# Antibody variants against a Planctomycetota acylphosphatase

The target was an acylphosphatase from Planctomycetota.

Target sequence: MERRRVLYAGRVQGVGFRYTAERLAGAYPISGYVKNLADGRVELEAQGMGSDLDAFVDRLGLEMGGKIASATRSDLPVREGESGFEIRY

Starting antibody Fv, numbered sequentially along each chain: VH: EVQLVQSGAEVKKPGASVKVSCKASGYNFSSSFMHWVRQAPGQGLEWIGGIFPEVSKTFYRRKFQGRVTMTADTSTSTVYMELSSLRSEDTAVYYCARHRFLNAIYDYWGQGTLVTVSS VL: DVQVTQSPSSLSASVGDRVTITCRSSESVDSNGDVSALSWYLHKPGKAPQLLIYEASTLQSGVPDRFSGSGSGTDFTLTISSLQPEDFATYYCQQRQGWTFTFGQGTKVEIK

All structures and effects on binding were computed, and none was measured by experiment.

## The heavy chain along the target's helix

In the H:Ser31Arg variant, the predicted interaction with the target was greatly strengthened (H: and L: mark the antibody's heavy and light chains, and target residues have no prefix). The serine, in CDR-H1, had only grazed Tyr28, Ala55 and Asp58, whereas the longer arginine lay against Tyr28 and Ala55. CDR-H3 also engaged more fully: H:Phe101 reached Ala71, H:Leu102 reached Thr72, and H:Asn103 formed a backbone-to-backbone hydrogen bond with Ala71. The gain may have owed as much to this seating of the loop as to the arginine's own contacts. The variant became the template, the design on which further replacements were made.

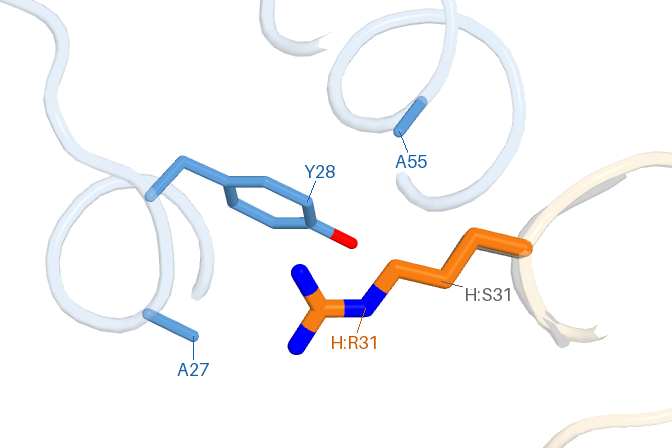
H:Ser31Arg, with the old side chain in gray, the new one in orange, and target residues Ala27, Tyr28 and Ala55 in blue. Dashes in these pictures mark polar contacts in a single prediction; some don't hold up in repeat predictions, and the text doesn't count them.

Relative to the template, H:Arg100Thr made the antibody a far poorer predicted binder. This CDR-H3 arginine had rested on Asp54 and formed a salt bridge with Asp58, carboxylates one helical turn apart. The short, neutral threonine scarcely reached Asp58, and the loop's new contacts with Ala71 and Thr72 disappeared. The charge pair probably helped to hold the whole loop in place.

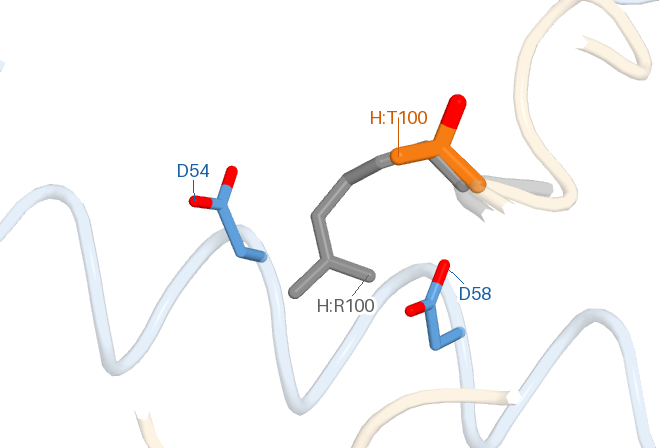
H:Arg100Thr beside target residues Asp54 and Asp58.

The antibody with H:Phe101Trp/H:Asn103Thr was expected to bind less avidly than the template. Tryptophan kept the backbone hydrogen bond to Asp58 and the packing against Gly61 and Ile68, but no longer lay against Asp58, Gly65 or Ala71. Threonine lost the backbone pairing with Ala71 and merely brushed Arg73. The antibody also shifted, with H:Leu102 leaving Thr72 and L:Arg96 losing its hydrogen bonds to the backbone of Ile68 and Ala69. The indole may have been too bulky, although either replacement could have been responsible.

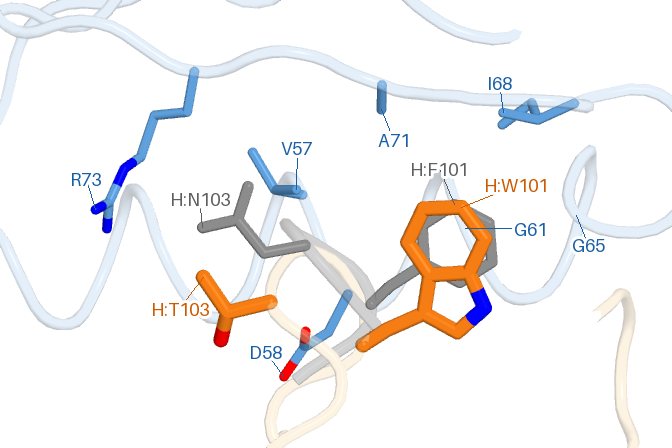
H:Phe101Trp/H:Asn103Thr among target residues Asp58, Gly61, Gly65, Ile68, Ala71 and Arg73.

When H:Arg100Ser was introduced, the predicted complex was much weaker. The variant could not be placed reliably on the target, so there were no new contacts to interpret. Serine, like threonine, lacks the reach and charge that arginine had brought to Asp54 and Asp58, which would account for the similar outcomes.

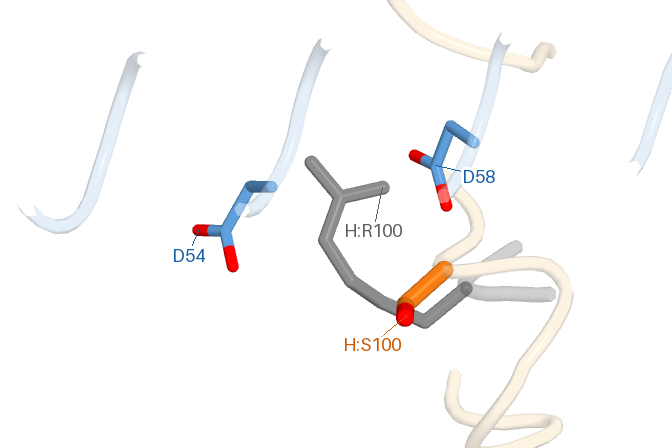
H:Arg100Ser with target residues Asp54 and Asp58.

## The light chain and the flanking heavy-chain loops

Binding was computed for H:Glu54Arg/L:Arg96Tyr, and the pair hurt it badly. In CDR-H2, the glutamate's salt bridge with Arg59 gave way to a close approach of like charges. In CDR-L3, the arginine's hydrogen bonds to the backbone of Ile68 and Ala69 were lost, and tyrosine only skimmed those residues and Gly65. L:Trp99 also came away from Gly61. Each replacement removed a favorable polar interaction, so the loss could not be assigned to either alone.

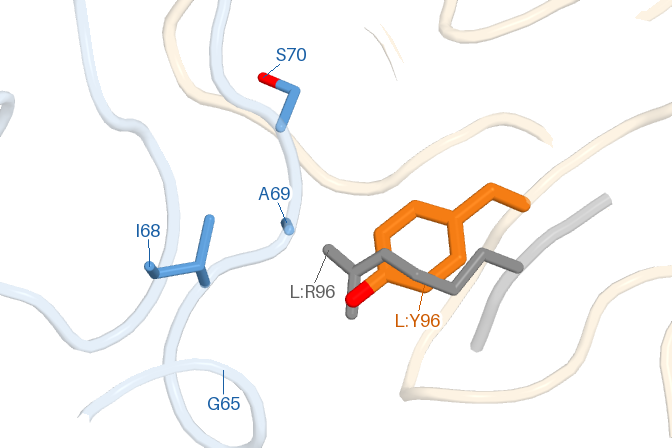
L:Arg96Tyr near target residues Gly65, Ile68, Ala69 and Ser70.

In the L:Asp30Pro/L:Thr100Leu variant, the modelled interaction was strengthened. Neither original residue had a lasting contact with the target, nor did the new leucine in CDR-L3, but the proline in CDR-L1 settled against Ala69. Nearby, L:Asn32 now lay against Leu7 and hydrogen-bonded to its backbone and to Arg41. Proline restricts the main chain and may have shaped CDR-L1 to meet the target's strands, although it was not tested apart from the leucine. Both replacements entered the template.

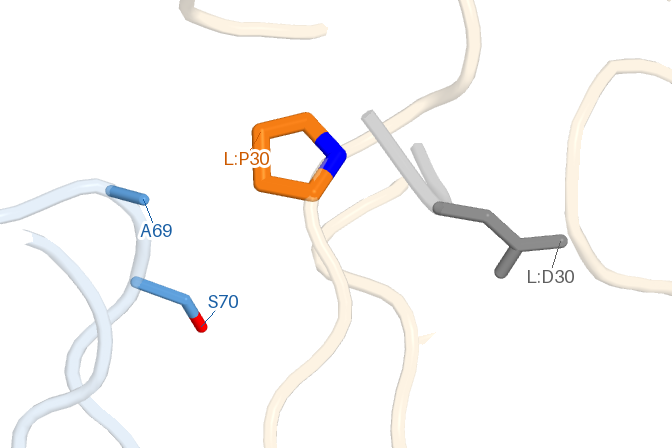
L:Asp30Pro by target residues Ala69 and Ser70, with the old binder laid onto the new pose.

Compared with this new template, H:Arg31Met made a poorer predicted binder. Methionine retained the packing against Tyr28 and Ala55 and even added Arg59, while H:Leu102 lost touch with Val6. The contacts at the replaced position did not explain the decline, and the small change in CDR-H3 was the only clue.

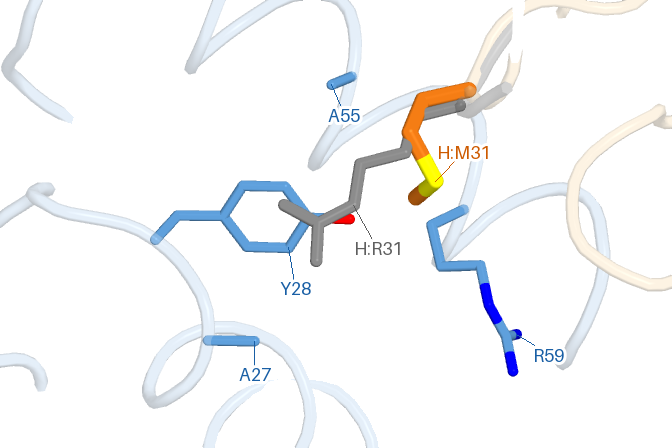
H:Arg31Met with target residues Ala27, Tyr28, Ala55 and Arg59.

## The strand around Ala71 and the adjoining helix

The antibody with H:Asn103Pro was expected to bind less avidly than the template. The backbone pairing with Ala71 vanished, and proline found no stable contact in its place. It has no amide hydrogen to donate and few accessible backbone angles, either of which could prevent pairing with a strand. L:Arg96 also lost its bonds to Ile68 and Ala69, and new contacts from L:Asn32 to Ser70 and Ala71 apparently did not compensate.

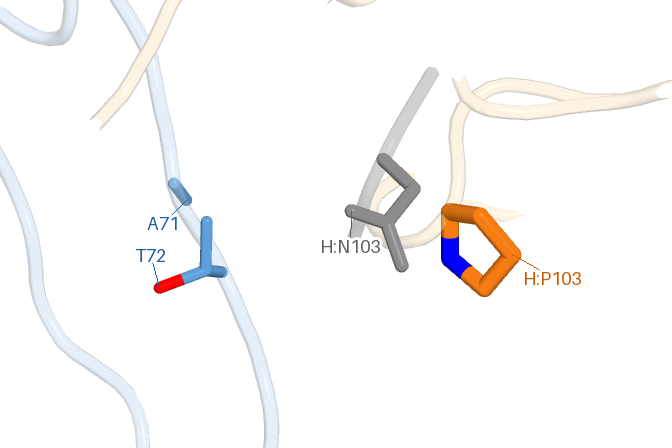
H:Asn103Pro beside target residues Ala71 and Thr72.

When L:Glu55Tyr/L:Arg96Phe was introduced, the modelled complex was far weaker. The tyrosine, in CDR-L2, kept the glutamate's contact with Thr72 and added packing against Ala71 and a hydrogen bond to its backbone. The phenylalanine side chain, however, could not donate the hydrogen bonds that arginine had made to Ile68 and Ala69, and it had no lasting contact. H:Asn103 also let go of Ala71, and L:Asn32 of Leu7. Both variants with a ring in place of L:Arg96 had thus fared badly, which suggested that the arginine mattered, though neither isolated it.

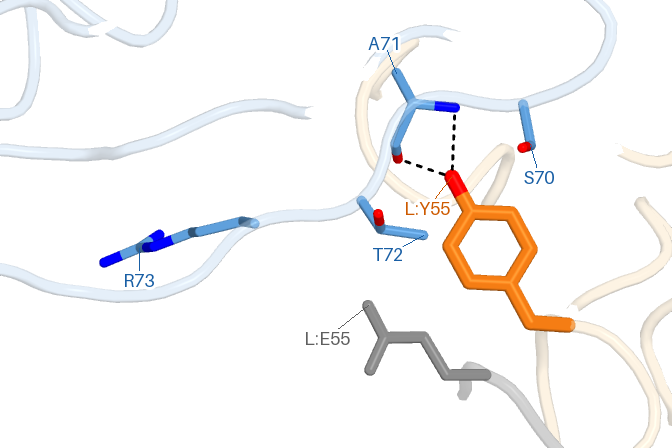
L:Glu55Tyr along target residues Ser70, Ala71, Thr72 and Arg73.

Binding was next computed for H:Leu102Ile, which helped it. Like leucine, isoleucine lay against Val6, Ala71 and Thr72, but it exchanged Arg73 for Val57 on the helix. L:Arg96 also gained a hydrogen bond to the backbone of Gly65. Moving the branch closer to the main chain seemed to fit the hydrophobic patch between helix and strands better, and the replacement was carried into the template.

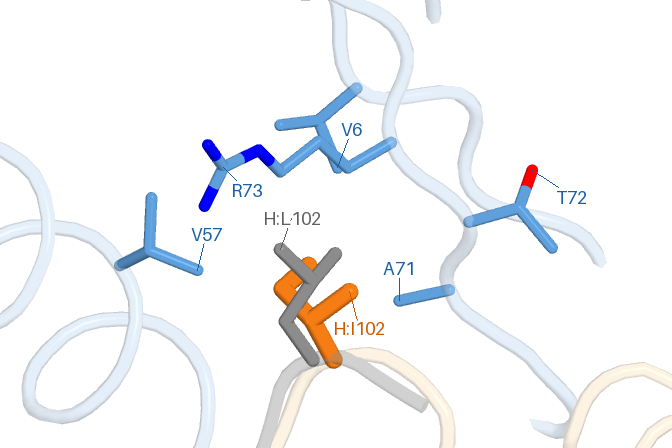
H:Leu102Ile among target residues Val6, Val57, Ala71, Thr72 and Arg73.

In the H:Phe101Ala variant, the predicted interaction was greatly weakened. The backbone hydrogen bond to Asp58 survived, but all packing against Gly61, Gly65, Ile68 and Ala71 was gone, and L:Asn32 lost its bond to the backbone of Ser70. Glycines on successive turns leave a helix face open to a flat ring, and a methyl group presumably left that surface uncovered.

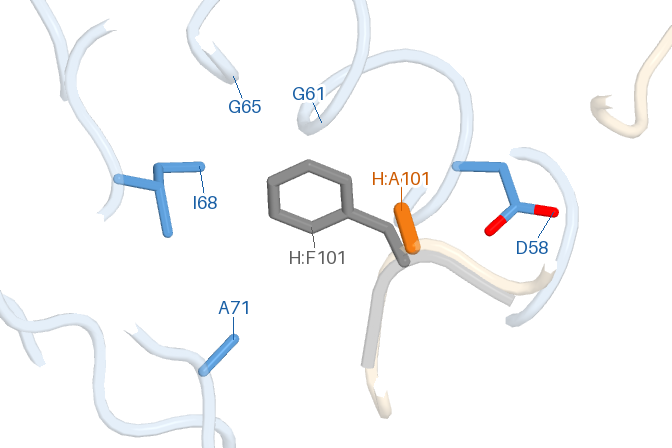
H:Phe101Ala with target residues Asp58, Gly61, Gly65, Ile68 and Ala71.

Relative to the template, H:Phe101Tyr made a much poorer predicted binder. Tyrosine preserved the bond to Asp58 and the packing against Gly61, Gly65 and Ile68, but lost Ala71, while L:Arg96 lost its bonds to Gly65 and Ile68. That was a heavy price for one hydroxyl, which may have found neither room nor a polar partner. Together with the alanine and tryptophan variants, it suggested a site closely matched to phenylalanine.

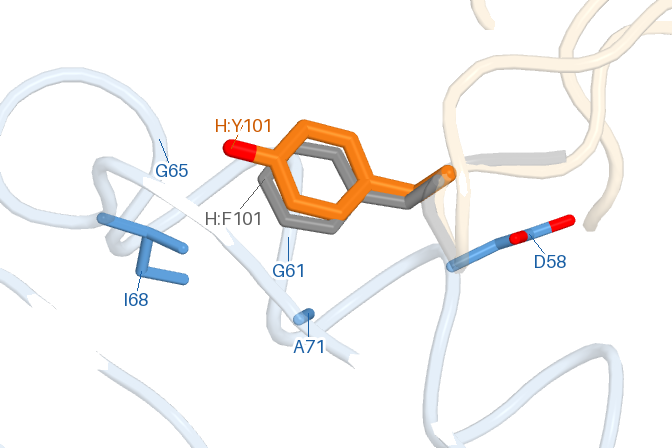
H:Phe101Tyr with target residues Asp58, Gly61, Gly65, Ile68 and Ala71.

## CDR-L1 and the heavy-chain rim

The antibody with L:Asn32Asp was expected to bind far less avidly than the template. Asparagine had hydrogen-bonded to Arg41 and to the backbone of Leu7 and Ser70, while nestling against Leu7, Ala9, Ser70 and Thr72. Aspartate held only Arg41, through packing and a salt bridge. An amide can donate hydrogen bonds to backbone carbonyls and a carboxylate cannot, which probably explained why the new charge pair was such a poor exchange.

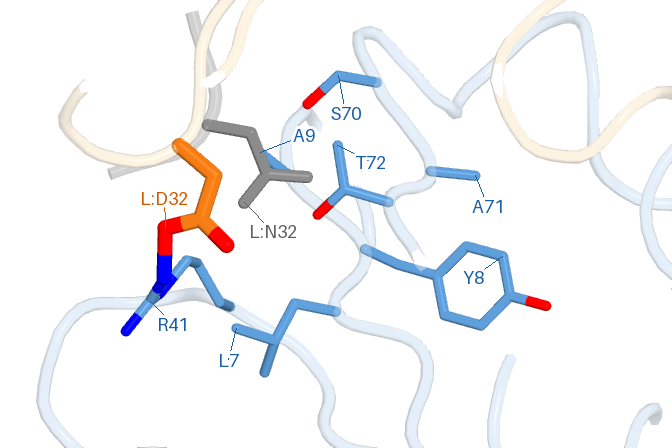
L:Asn32Asp among target residues Leu7, Ala9, Arg41, Ser70 and Thr72.

When H:Arg31Ser/L:Leu100Ser was introduced, the predicted strength of the complex was essentially no different, and the template was retained. The restored heavy-chain serine touched Ala55 and hydrogen-bonded to its backbone and to Tyr28, and H:Asn28 also came to rest on Ala55. The light-chain serine, like the leucine, had no persistent contact. Unless the replacements offset each other, H:Arg31 had become dispensable, perhaps because the rest of the interface now kept CDR-H3 seated.

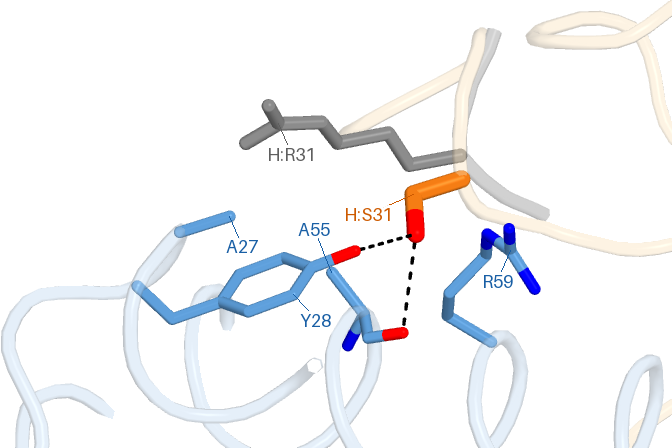
H:Arg31Ser beside target residues Ala27, Tyr28, Ala55 and Arg59.

Binding was computed for H:Arg31Ser/L:Asn32Asp, a combination that hurt it severely. The serine made the same contacts with Tyr28 and Ala55 as in the preceding variant. Aspartate formed its salt bridge with Arg41 and touched Ala9, but again gave up the bonds to the backbone of Leu7 and Ser70. H:Ile102 also lost Thr72, and L:Arg96 its bond to Gly65. Since the aspartate alone had been very costly, it was the likely cause here.

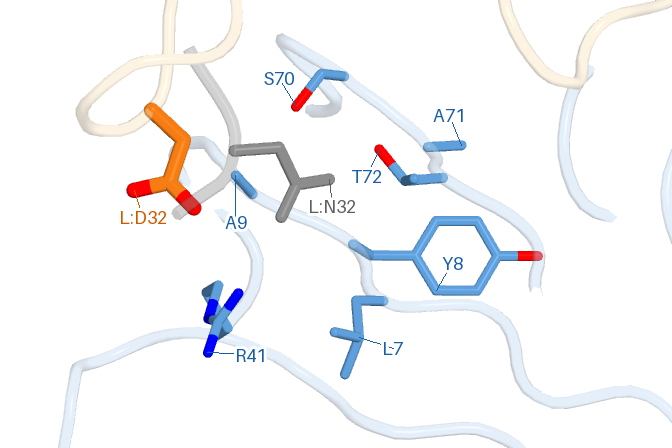
L:Asn32Asp in the paired variant, with target residues Leu7, Ala9, Arg41, Ser70 and Thr72.

In the H:Glu54Gln variant, the modelled interaction was about preserved, and the template stayed as it was. The glutamate, once salt-bridged to Arg59, by now only brushed it, and glutamine made similarly glancing contact with Arg59 and Tyr28. Elsewhere, H:Arg31 gained a salt bridge with Asp52. The negative charge on CDR-H2 appeared to contribute little in this template.

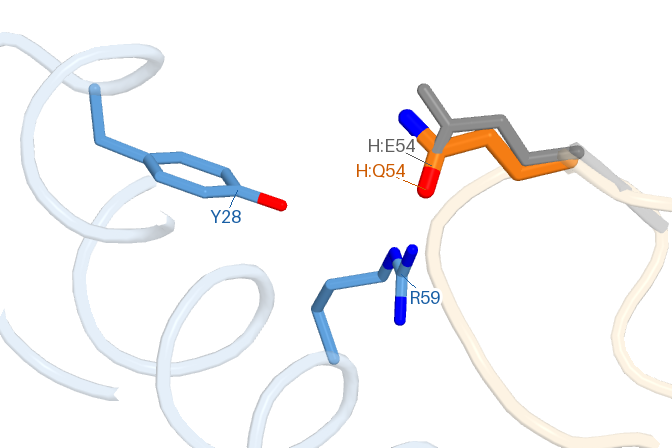
H:Glu54Gln near target residues Tyr28 and Arg59.

Against the template, L:Pro30Phe made a poorer predicted binder. Phenylalanine lay on Ala69 as proline had, but L:Asn32 lost its contacts with Leu7 and its hydrogen bond to Arg41. These were the very interactions that had appeared when proline came in, which supported the idea that it acted through the shape of the loop.

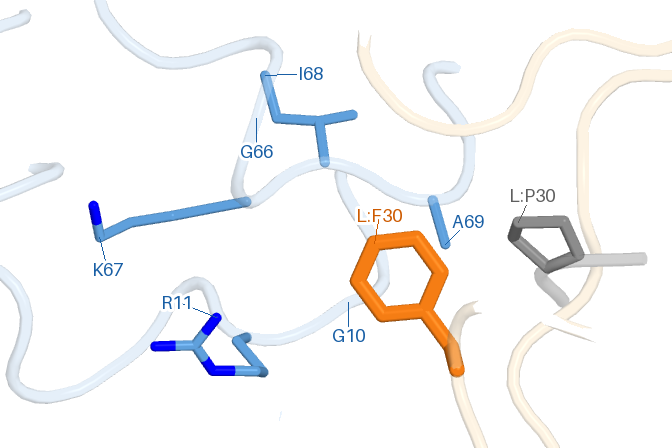
L:Pro30Phe with target residues Gly10, Arg11 and Gly66 to Ala69, with the old binder laid onto the new pose.

## The interface as a whole

The best design carried H:Ser31Arg/H:Leu102Ile/L:Asp30Pro/L:Thr100Leu. It was predicted to bind far better than the starting antibody, and its interface was modelled with confidence.

Final sequence: VH: EVQLVQSGAEVKKPGASVKVSCKASGYNFSRSFMHWVRQAPGQGLEWIGGIFPEVSKTFYRRKFQGRVTMTADTSTSTVYMELSSLRSEDTAVYYCARHRFINAIYDYWGQGTLVTVSS VL: DVQVTQSPSSLSASVGDRVTITCRSSESVPSNGDVSALSWYLHKPGKAPQLLIYEASTLQSGVPDRFSGSGSGTDFTLTISSLQPEDFATYYCQQRQGWLFTFGQGTKVEIK

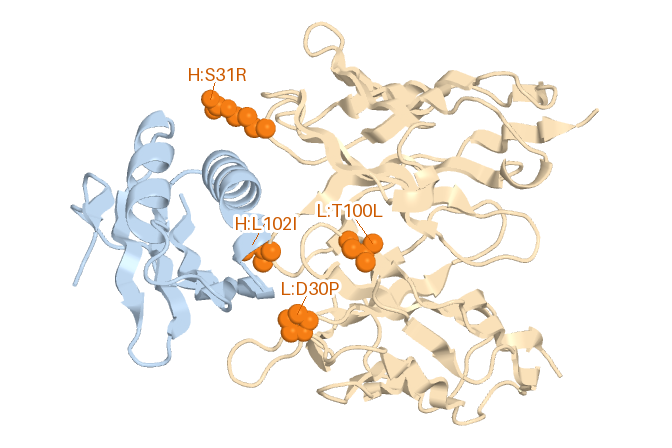
The whole final complex, with the target in pale blue, the binder in pale orange and the side chains that differ from the start as orange spheres.

The predictions favored a binder whose CDR-H3 spanned the target's helix and the neighboring strand. That meant the long, positive H:Arg100, finally salt-bridged to Asp54 and Asp58, and the plain phenyl ring of H:Phe101 over Gly61 and Gly65. Beside these, they favored the β-branched hydrophobe H:Ile102 against Val6 and Val57, and a backbone at H:Asn103 free to pair with Ala71. H:Phe33, H:Phe52, H:Lys57 and L:Trp99 surrounded Leu62, but were never varied.

On the light chain, the predictions favored hydrogen-bond donors facing exposed target backbone: the neutral amide of L:Asn32, apparently positioned by L:Pro30, and probably the guanidinium of L:Arg96. There seemed to be more latitude at H:Glu54, which accepted glutamine, and at H:Arg31 and L:Leu100, which accepted serines together, although methionine in place of H:Arg31 was disfavored.

The predictions argued against short, neutral residues in place of H:Arg100, a truncated or hydroxylated side chain in place of H:Phe101, proline in place of H:Asn103, and phenylalanine in place of L:Pro30. They also argued strongly against trading the hydrogen bonds between L:Asn32 and the target's backbone for a salt bridge.